# Exploring a minibinder's interface with a DUF3024 protein

The target is a DUF3024 domain-containing protein from Vibrionales.

Target sequence: MSVTQIATNRLYKEVEELCTKRNTNVPVELGKCLYVPLETGVELHKASYLLDSRHSEYTSPVAQILFDEGQQHWLFFIARFDGENYYWEPYATLTQSAHLEDILHEIEHDPAGCFW

Starting binder sequence: PNRRVATYAGLAAWLVELLGADDPEVRDLLRSVSAAAEEIGDIPEEDASPAQRRALHSIRRMLGRLFLRALRQQ

A model of the two together, with the target as the first chain:
């Protein structure tokens, strides 16, 4: 198993735990945390529902985490909306880190209120 | 009242039980919910203005952060 495969498997496990923790402890009325696995990363998404629409659950992007194999560190992006389209922008507070836990801590605590 | 505002008010009441009414963030949350209730009134969510939608989103983010904080203080 390569170093990249080990890092990616760790990422999937830890993101699954983050999503499970949020979904278990935050009322469903506030939406659900989901993730989409990528080849060497993940996308975090937020599933929301409309109270007046029975079941139009929609998702929106939240964050992207990528493993940079060349530098052996993690890249961190935030979803931005320009009025028409979502796009990924480097997260200025912590654009990259050798430590995945720093990125996950930032997402979980959301100190700027910009992820959830 | 607007259904979204009513739902958030109920969740805020739950956070008062978990964190206490004197908690500064809970007080900010209650003020925000009260302001949204007054401004939005009976307007259905589909008819809410962009400003009203932003206010509801701000309250949603406060609620989520406070529920996760309450977990850590147990």
């Amino acid at each position: 198993m390569s170093v990249t495969q080990i890092a990616t498997n760790r990422l999937y496990k830890e993101v699954e735990e983050l999503c499970t923790k949020r979904n278990t402890n935050v009322p469903v009325e506030l939406g659900k945390c989901l993730y989409v696995p990528l080849e060497t990363g993940v996308e975090l998404h937020k599933a929301s529902y409309l109270l007046d629409s029975r079941h139009s659950e929609y998702t929106s992007p939240v964050a992207q985490i990528l493993f940079d194999e060349g530098q052996q560190h993690w890249l961190f992006f935030i979803a931005r909306f320009d009025g028409e389209n979502y796009y990924w922008e480097p997260y200025a507070t912590l654009t990259q880190s050798a430590h995945l836990e720093d990125i996950l801590h930032e997402i979980e605590h959301d100190p700027a209120g910009c992820f959830w | 009242p607007n259904r979204r505002v009513a739902t958030y008010a109920g969740l805020a009441a739950w956070l008062v039980e978990l964190l206490g009414a004197d908690d500064p963030e809970v007080r900010d949350l209650l003020r925000s919910v009260s302001a949204a209730a007054e401004e939005i009134g009976d307007i259905p969510e589909e008819d809410a203005s962009p400003a009203q939608r932003r206010a509801l989103h701000s309250i949603r983010r406060m609620l989520g952060r406070l529920f996760l904080r309450a977990l850590r203080q147990q």

All structures here are computed, so every effect on binding is a prediction rather than a measurement.

## Around target L30 and K46

With the starting binder as the template, what does E45L+R60E do?

Predicted binding is essentially unchanged, and the template stays. Binder R60, on helix 3, rests against target L30 and hydrogen-bonds to target S48, but lies near the positive target K46. Glutamate keeps the L30 contact and trades the hydrogen bond for a salt bridge with K46, while binder R61 loses its packing against target G113. These gains and losses may cancel. Binder loop position 45 only grazes the target with either side chain.

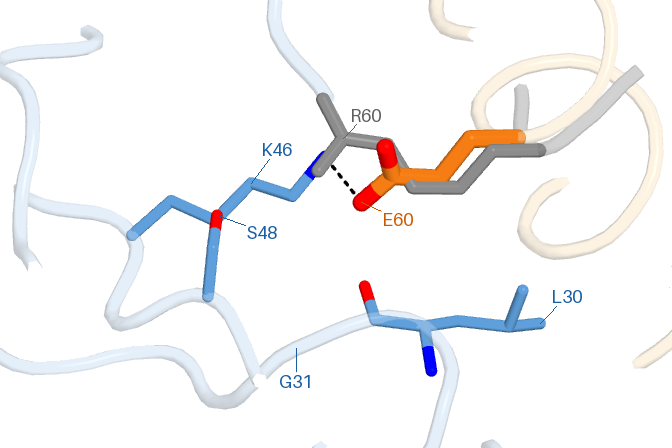
R60E beside target L30, G31, K46 and S48, with the old side chain gray, the new one orange and target residues blue. Here and below, any dashes link polar atoms that lie close in one sampled model; a bond that most other predictions lack is treated as absent in the text.

How does the binder fare with L11D, on helix 1?

The modelled interaction gets much weaker. Binder L11 lies against target P27 and L30, both nonpolar. The variant cannot be placed reliably, but a likely cost is stripping water from a charged aspartate beside residues that offer it no partner.

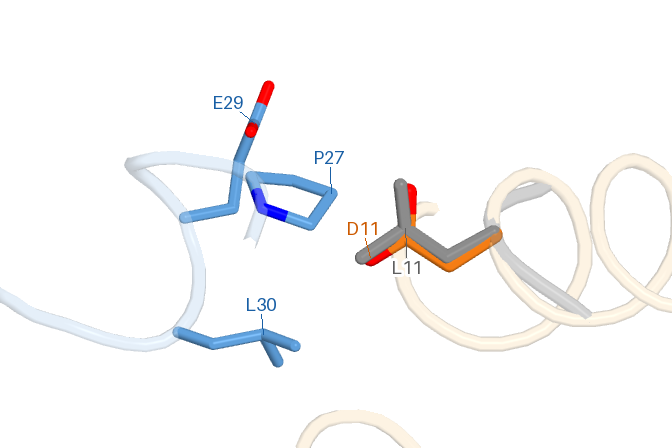
L11D laid onto the earlier design's pose, with target P27, E29 and L30.

## Along binder helix 3

What happens when R72A trims away a charged side chain?

Predicted binding stays about level, and the mutation is not kept. Binder R72 forms a salt bridge with target E108 and both touches and hydrogen-bonds to target H109. Alanine makes no lasting contact. Relief of repulsion from target K21 may offset the loss, or these contacts may contribute little.

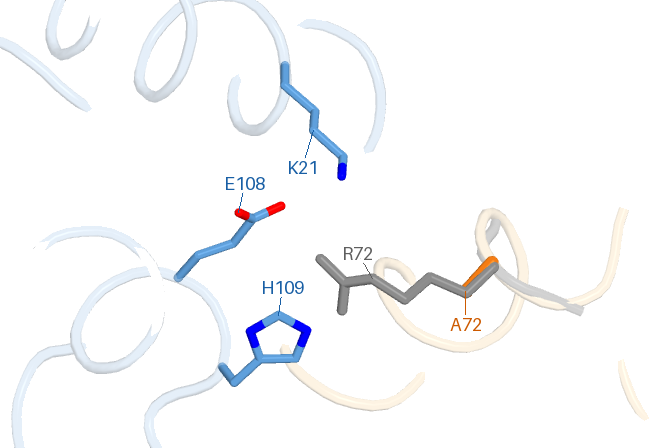
R72A with target K21, E108 and H109.

What follows from shrinking one leucine and enlarging another in L63A+L71F?

This variant is less likely to bind, by the model. In the template, binder L63 meets target L30 and binder L71 meets target N25. Alanine could leave a nonpolar gap, or phenylalanine could fit poorly beside the polar asparagine. The variant's placement is uncertain, and the two effects cannot be separated.

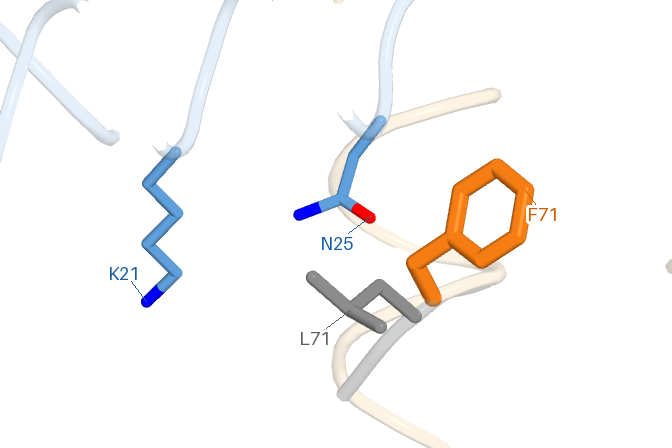
L71F with target K21 and N25.

How does G64D affect the interaction?

Predicted binding is sharply reduced. Binder G64 sits just within reach of target R22, V26 and L30. No dependable complex emerges with aspartate, but burying its charge beside valine and leucine plausibly costs more than the nearby arginine could repay.

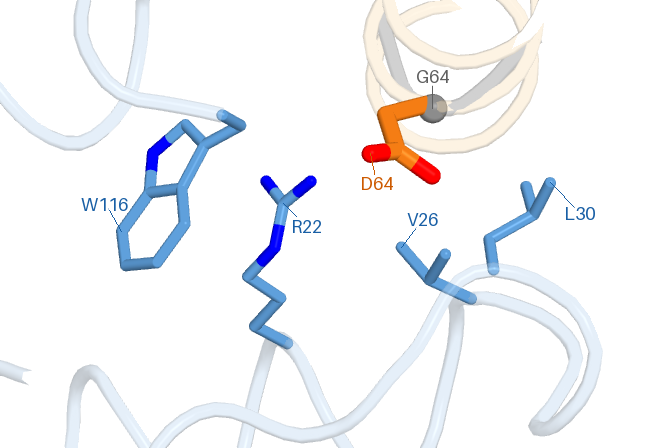
G64D laid onto the earlier design's pose, with target R22, V26, L30 and W116.

## The target stretch from N25 to E29

Suppose one glycine is replaced and another introduced, as in G10R+L71G: what then?

The modelled interaction gets much stronger, and this variant becomes the template. On helix 1, binder G10 has no steady contact, whereas arginine reaches target E29 to form a salt bridge. On helix 3, glycine gives up most of the contact between binder L71 and target N25. Binder F67 also gains packing against target V26, and binder R72 lets go of target H109. The salt bridge is an appealing explanation, but this round isolates neither mutation.

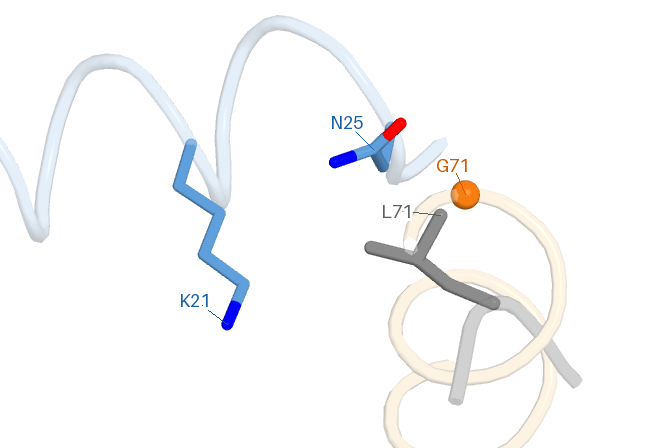
L71G with target K21 and N25.

What does F67M+G71N do to this template?

It greatly reduces predicted binding. The ring of binder F67 covers target V26 and P27, while binder G71 only brushes target N25. A flexible methionine may cover that nonpolar patch less well, although the asparagine could also matter, and there is no reliable structure to decide between them.

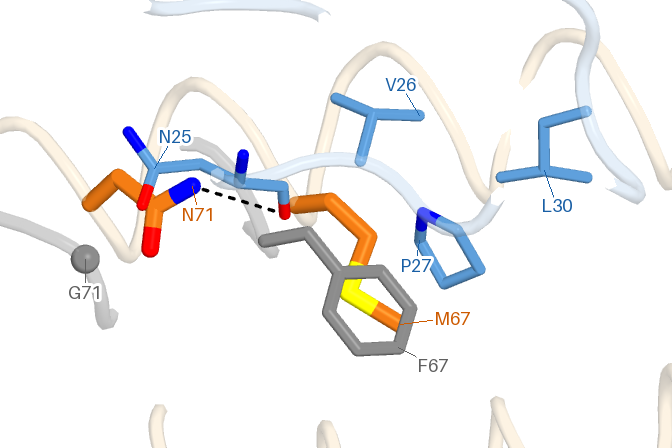
F67M+G71N with target N25, V26, P27 and L30.

And if the pair is F67E+L68Y?

By the model, the variant is far less likely to bind, and its position on the target is unresolved. Glutamate would bring a charge to the nonpolar target V26 and P27. Tyrosine would need more room where binder L68 fits against target K21, R22 and V26. Either could account for the loss.

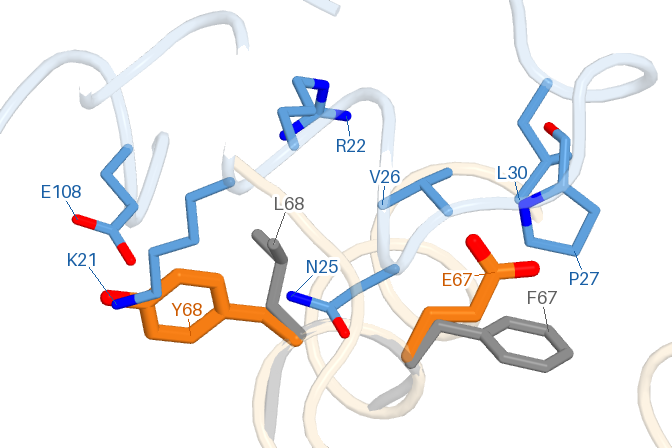
F67E+L68Y laid onto the earlier design's pose, with target residues including K21, R22, V26 and P27.

What comes of shifting aromatic bulk along helix 3 with G64W+F67L?

Predicted binding falls steeply. Tryptophan adds a large ring where glycine scarcely reaches target V26 and L30, while leucine removes the ring lying over target V26 and P27. Both new residues are hydrophobic, so that property alone seems insufficient. With no trustworthy complex, this round cannot assign the loss to either.

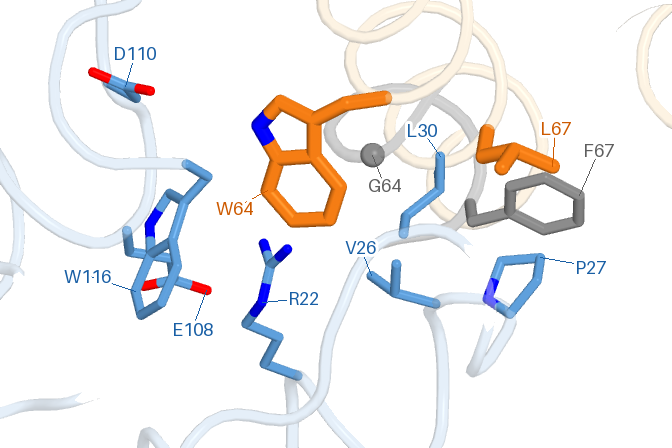
G64W+F67L with target residues including R22, V26, P27 and W116.

## The target loop around G113

How much does R61K, on helix 3, matter?

Predicted binding is about the same, so the template keeps arginine. Binder R61 leans on target G113. Lysine does too, and adds a hydrogen bond to its backbone. The two long, positive side chains appear interchangeable here.

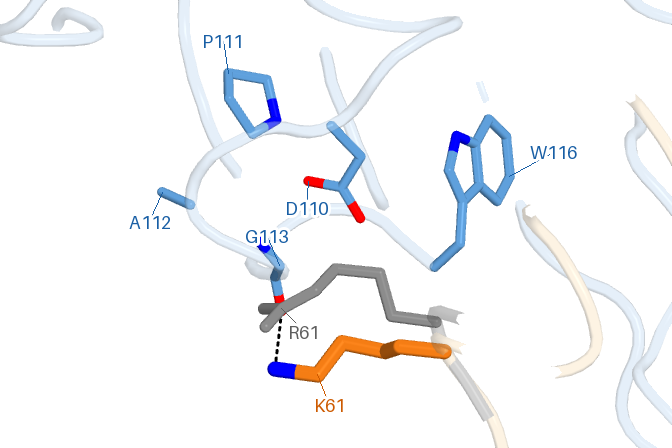
R61K with target D110, P111, A112, G113 and W116.

What about reversing that charge as part of R61E+L68I?

The modelled interaction becomes far weaker, with no well-defined arrangement of the two proteins. Glutamate may be unwelcome near the backbone carbonyls and acidic D110 of this target loop. Isoleucine branches closer to the backbone than leucine and may fit target K21, R22 and V26 less well. Their separate shares are unknown.

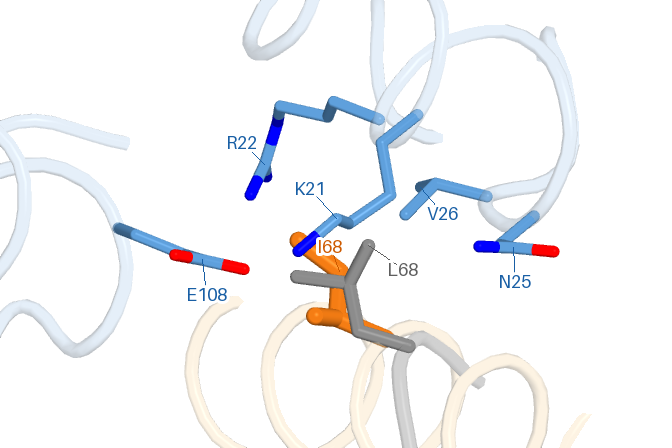
L68I with target K21, R22, N25, V26 and E108.

## Where helix 1 meets target E29, L30 and L51

How does T7E+R60V compare with the template?

Predicted binding is reduced. Binder T7 touches target E29. Glutamate keeps that contact and adds one with target L51, but puts two negative charges close together. At binder position 60, valine still meets target L30, while losing both a hydrogen bond to the backbone of target W116 and the like-charge pairing with target K46. Repulsion at E29 is a plausible cause, though not an isolated one.

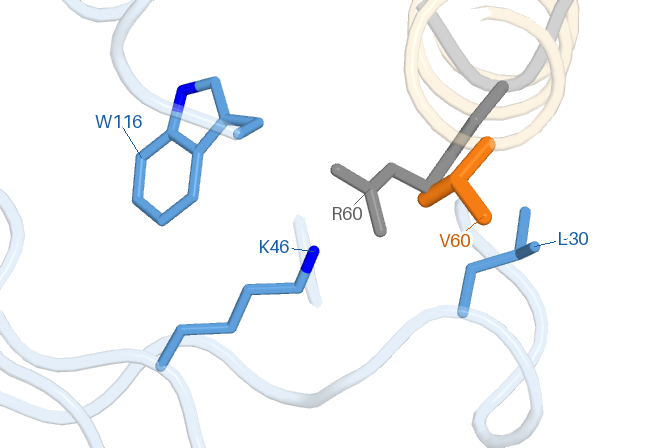
R60V with target L30, K46 and W116.

What is the effect of R3P?

It leaves predicted binding much as it was, and the template stands. Either residue only skims target L51. Proline often disrupts helices but is usually tolerated in their first turn, which may explain the result.

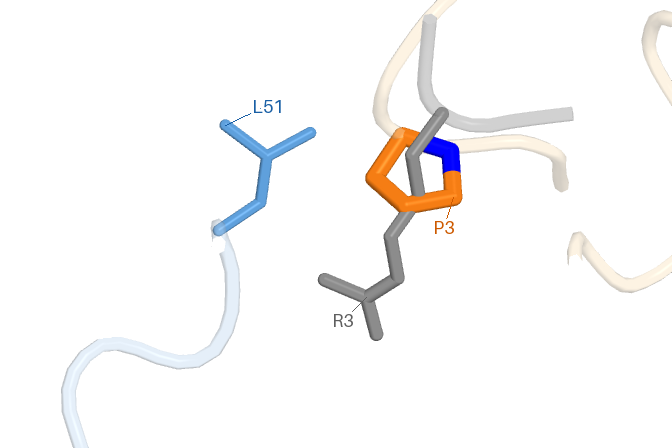
R3P with target L51.

Farther along the helix, what does Y8M+R10F do?

The model makes this variant much less likely to bind. Binder Y8 rests on target L30 and binder R10 pairs with target E29, and neither replacement holds a steady contact. Packing and a salt bridge disappear together, so both may contribute.

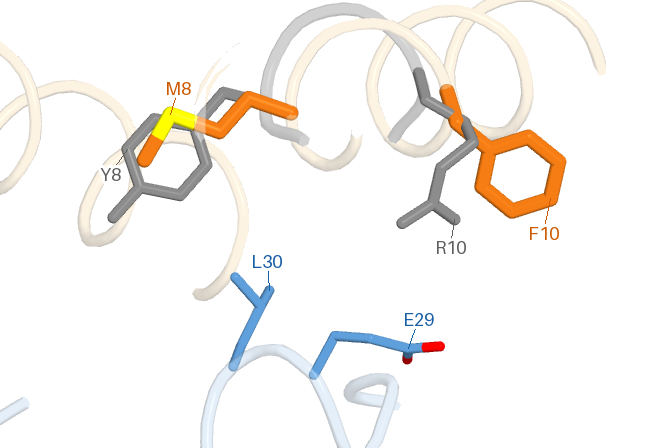
Y8M+R10F with target E29 and L30.

## Between the target's V26–L30 stretch and its C-terminal end

What results from the conservative mutation R60K?

Predicted binding is improved, and K60 joins the template. Like arginine, lysine contacts target L30 and sits near target K46. It loses the hydrogen bond to the backbone of target W116, while binder R61 gains one to the backbone of target P111. The slimmer side chain may let its neighbor settle better, but the contacts do not clearly explain the gain.

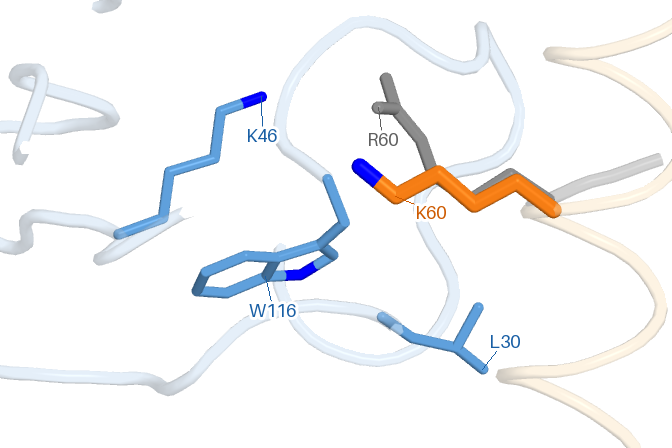
R60K with target L30, K46 and W116.

What does G64W do on its own?

The modelled interaction gets stronger, and the mutation is carried forward. Where glycine made only glancing contact, tryptophan packs against target R22, V26, D110 and W116, apparently filling an open space. Binder L68 loses contact with target R22, and binder R72 no longer engages target K21 or E108. This result points to F67L as the liability in G64W+F67L, although that variant also lacked K60.

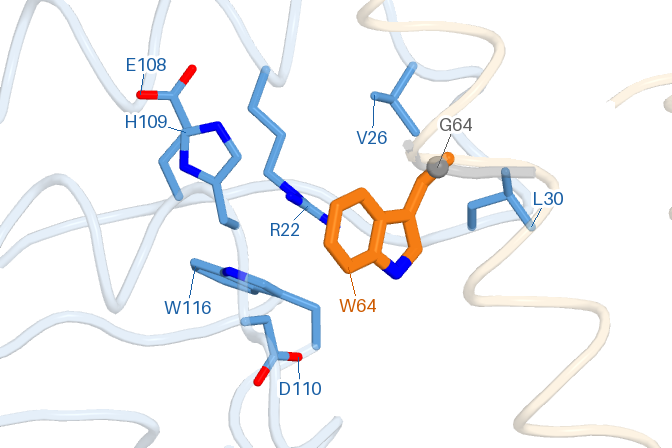
G64W with target residues including R22, V26, D110 and W116.

How does an aromatic ring on helix 1, through L11F, work out?

Predicted binding is greatly reduced, so leucine stays. Phenylalanine retains the contacts with target P27 and L30 and also reaches target E29. However, binder R10 loses its salt bridge to E29, and binder W14 loses its packing against P27. The ring seems to crowd out its neighbors, and the restored salt bridge between binder R72 and target E108 does not compensate.

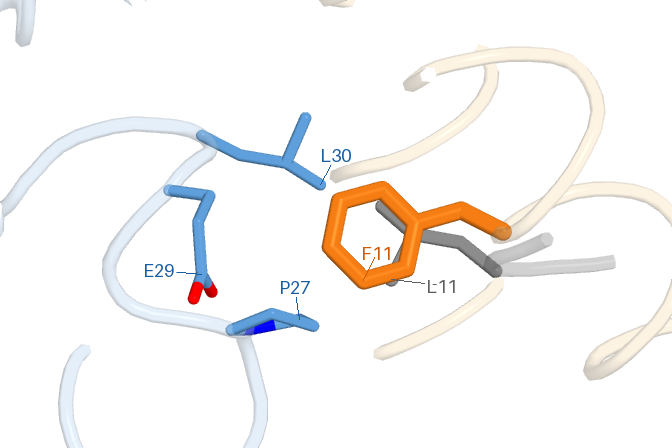
L11F with target P27, E29 and L30.

What happens with R65Y, on helix 3?

The variant is far less likely to bind, according to the model. Binder R65 only brushes target H109, tyrosine has no steady contact, and binder W64 gains packing against target E108 and H109. These contacts do not explain the loss.

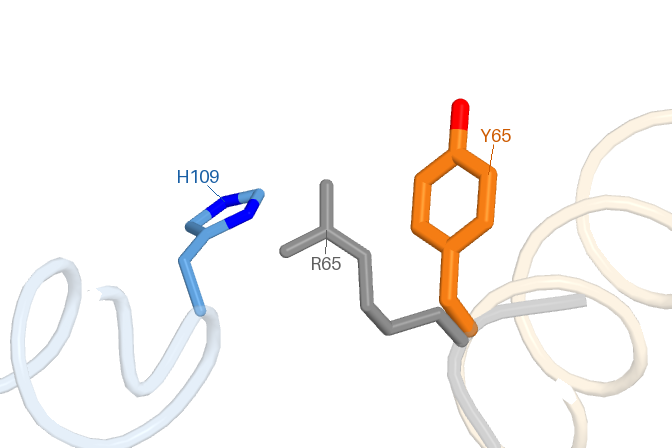
R65Y with target H109.

## What this target wants from a binder

The best design overall carries G10R+R60K+G64W+L71G. Its predicted binding is greatly improved over the start, and its interface is modelled with confidence.

Its sequence: PNRRVATYARLAAWLVELLGADDPEVRDLLRSVSAAAEEIGDIPEEDASPAQRRALHSIKRMLWRLFLRAGRQQ

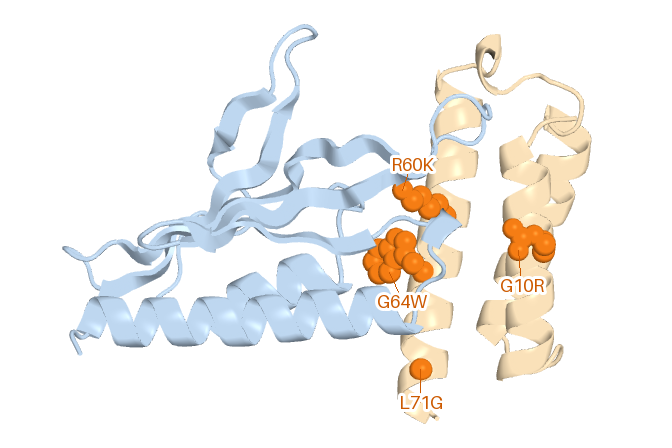
The whole final complex, with the target pale blue, the binder pale orange and side chains that differ from the start as orange spheres.

The predictions favor a closely fitted hydrophobic cover over target V26, P27 and L30. Binder Y8, L11 and W14 supply it from helix 1, and L63, F67 and L68 from helix 3. Shape appears to matter: position 11 does better with leucine than phenylalanine, whereas position 64 has room for a tryptophan that reaches from target R22 and V26 to D110 and W116. Every variant replacing binder F67 fares much worse, though each carries a second mutation.

Around that core, the predictions favor long, positive binder side chains: arginine at 10 to pair with target E29, lysine at 60 against target L30, and arginine or lysine at 61 beside target G113. Binder R65 is preferred to tyrosine for unclear reasons. Glycine serves at binder position 71, while positions 3, 45 and 72 tolerate the changes tried.

The models argue against aspartate at binder positions 11 and 64, probably against a negative charge facing target E29, and against added bulk that costs neighboring residues their contacts.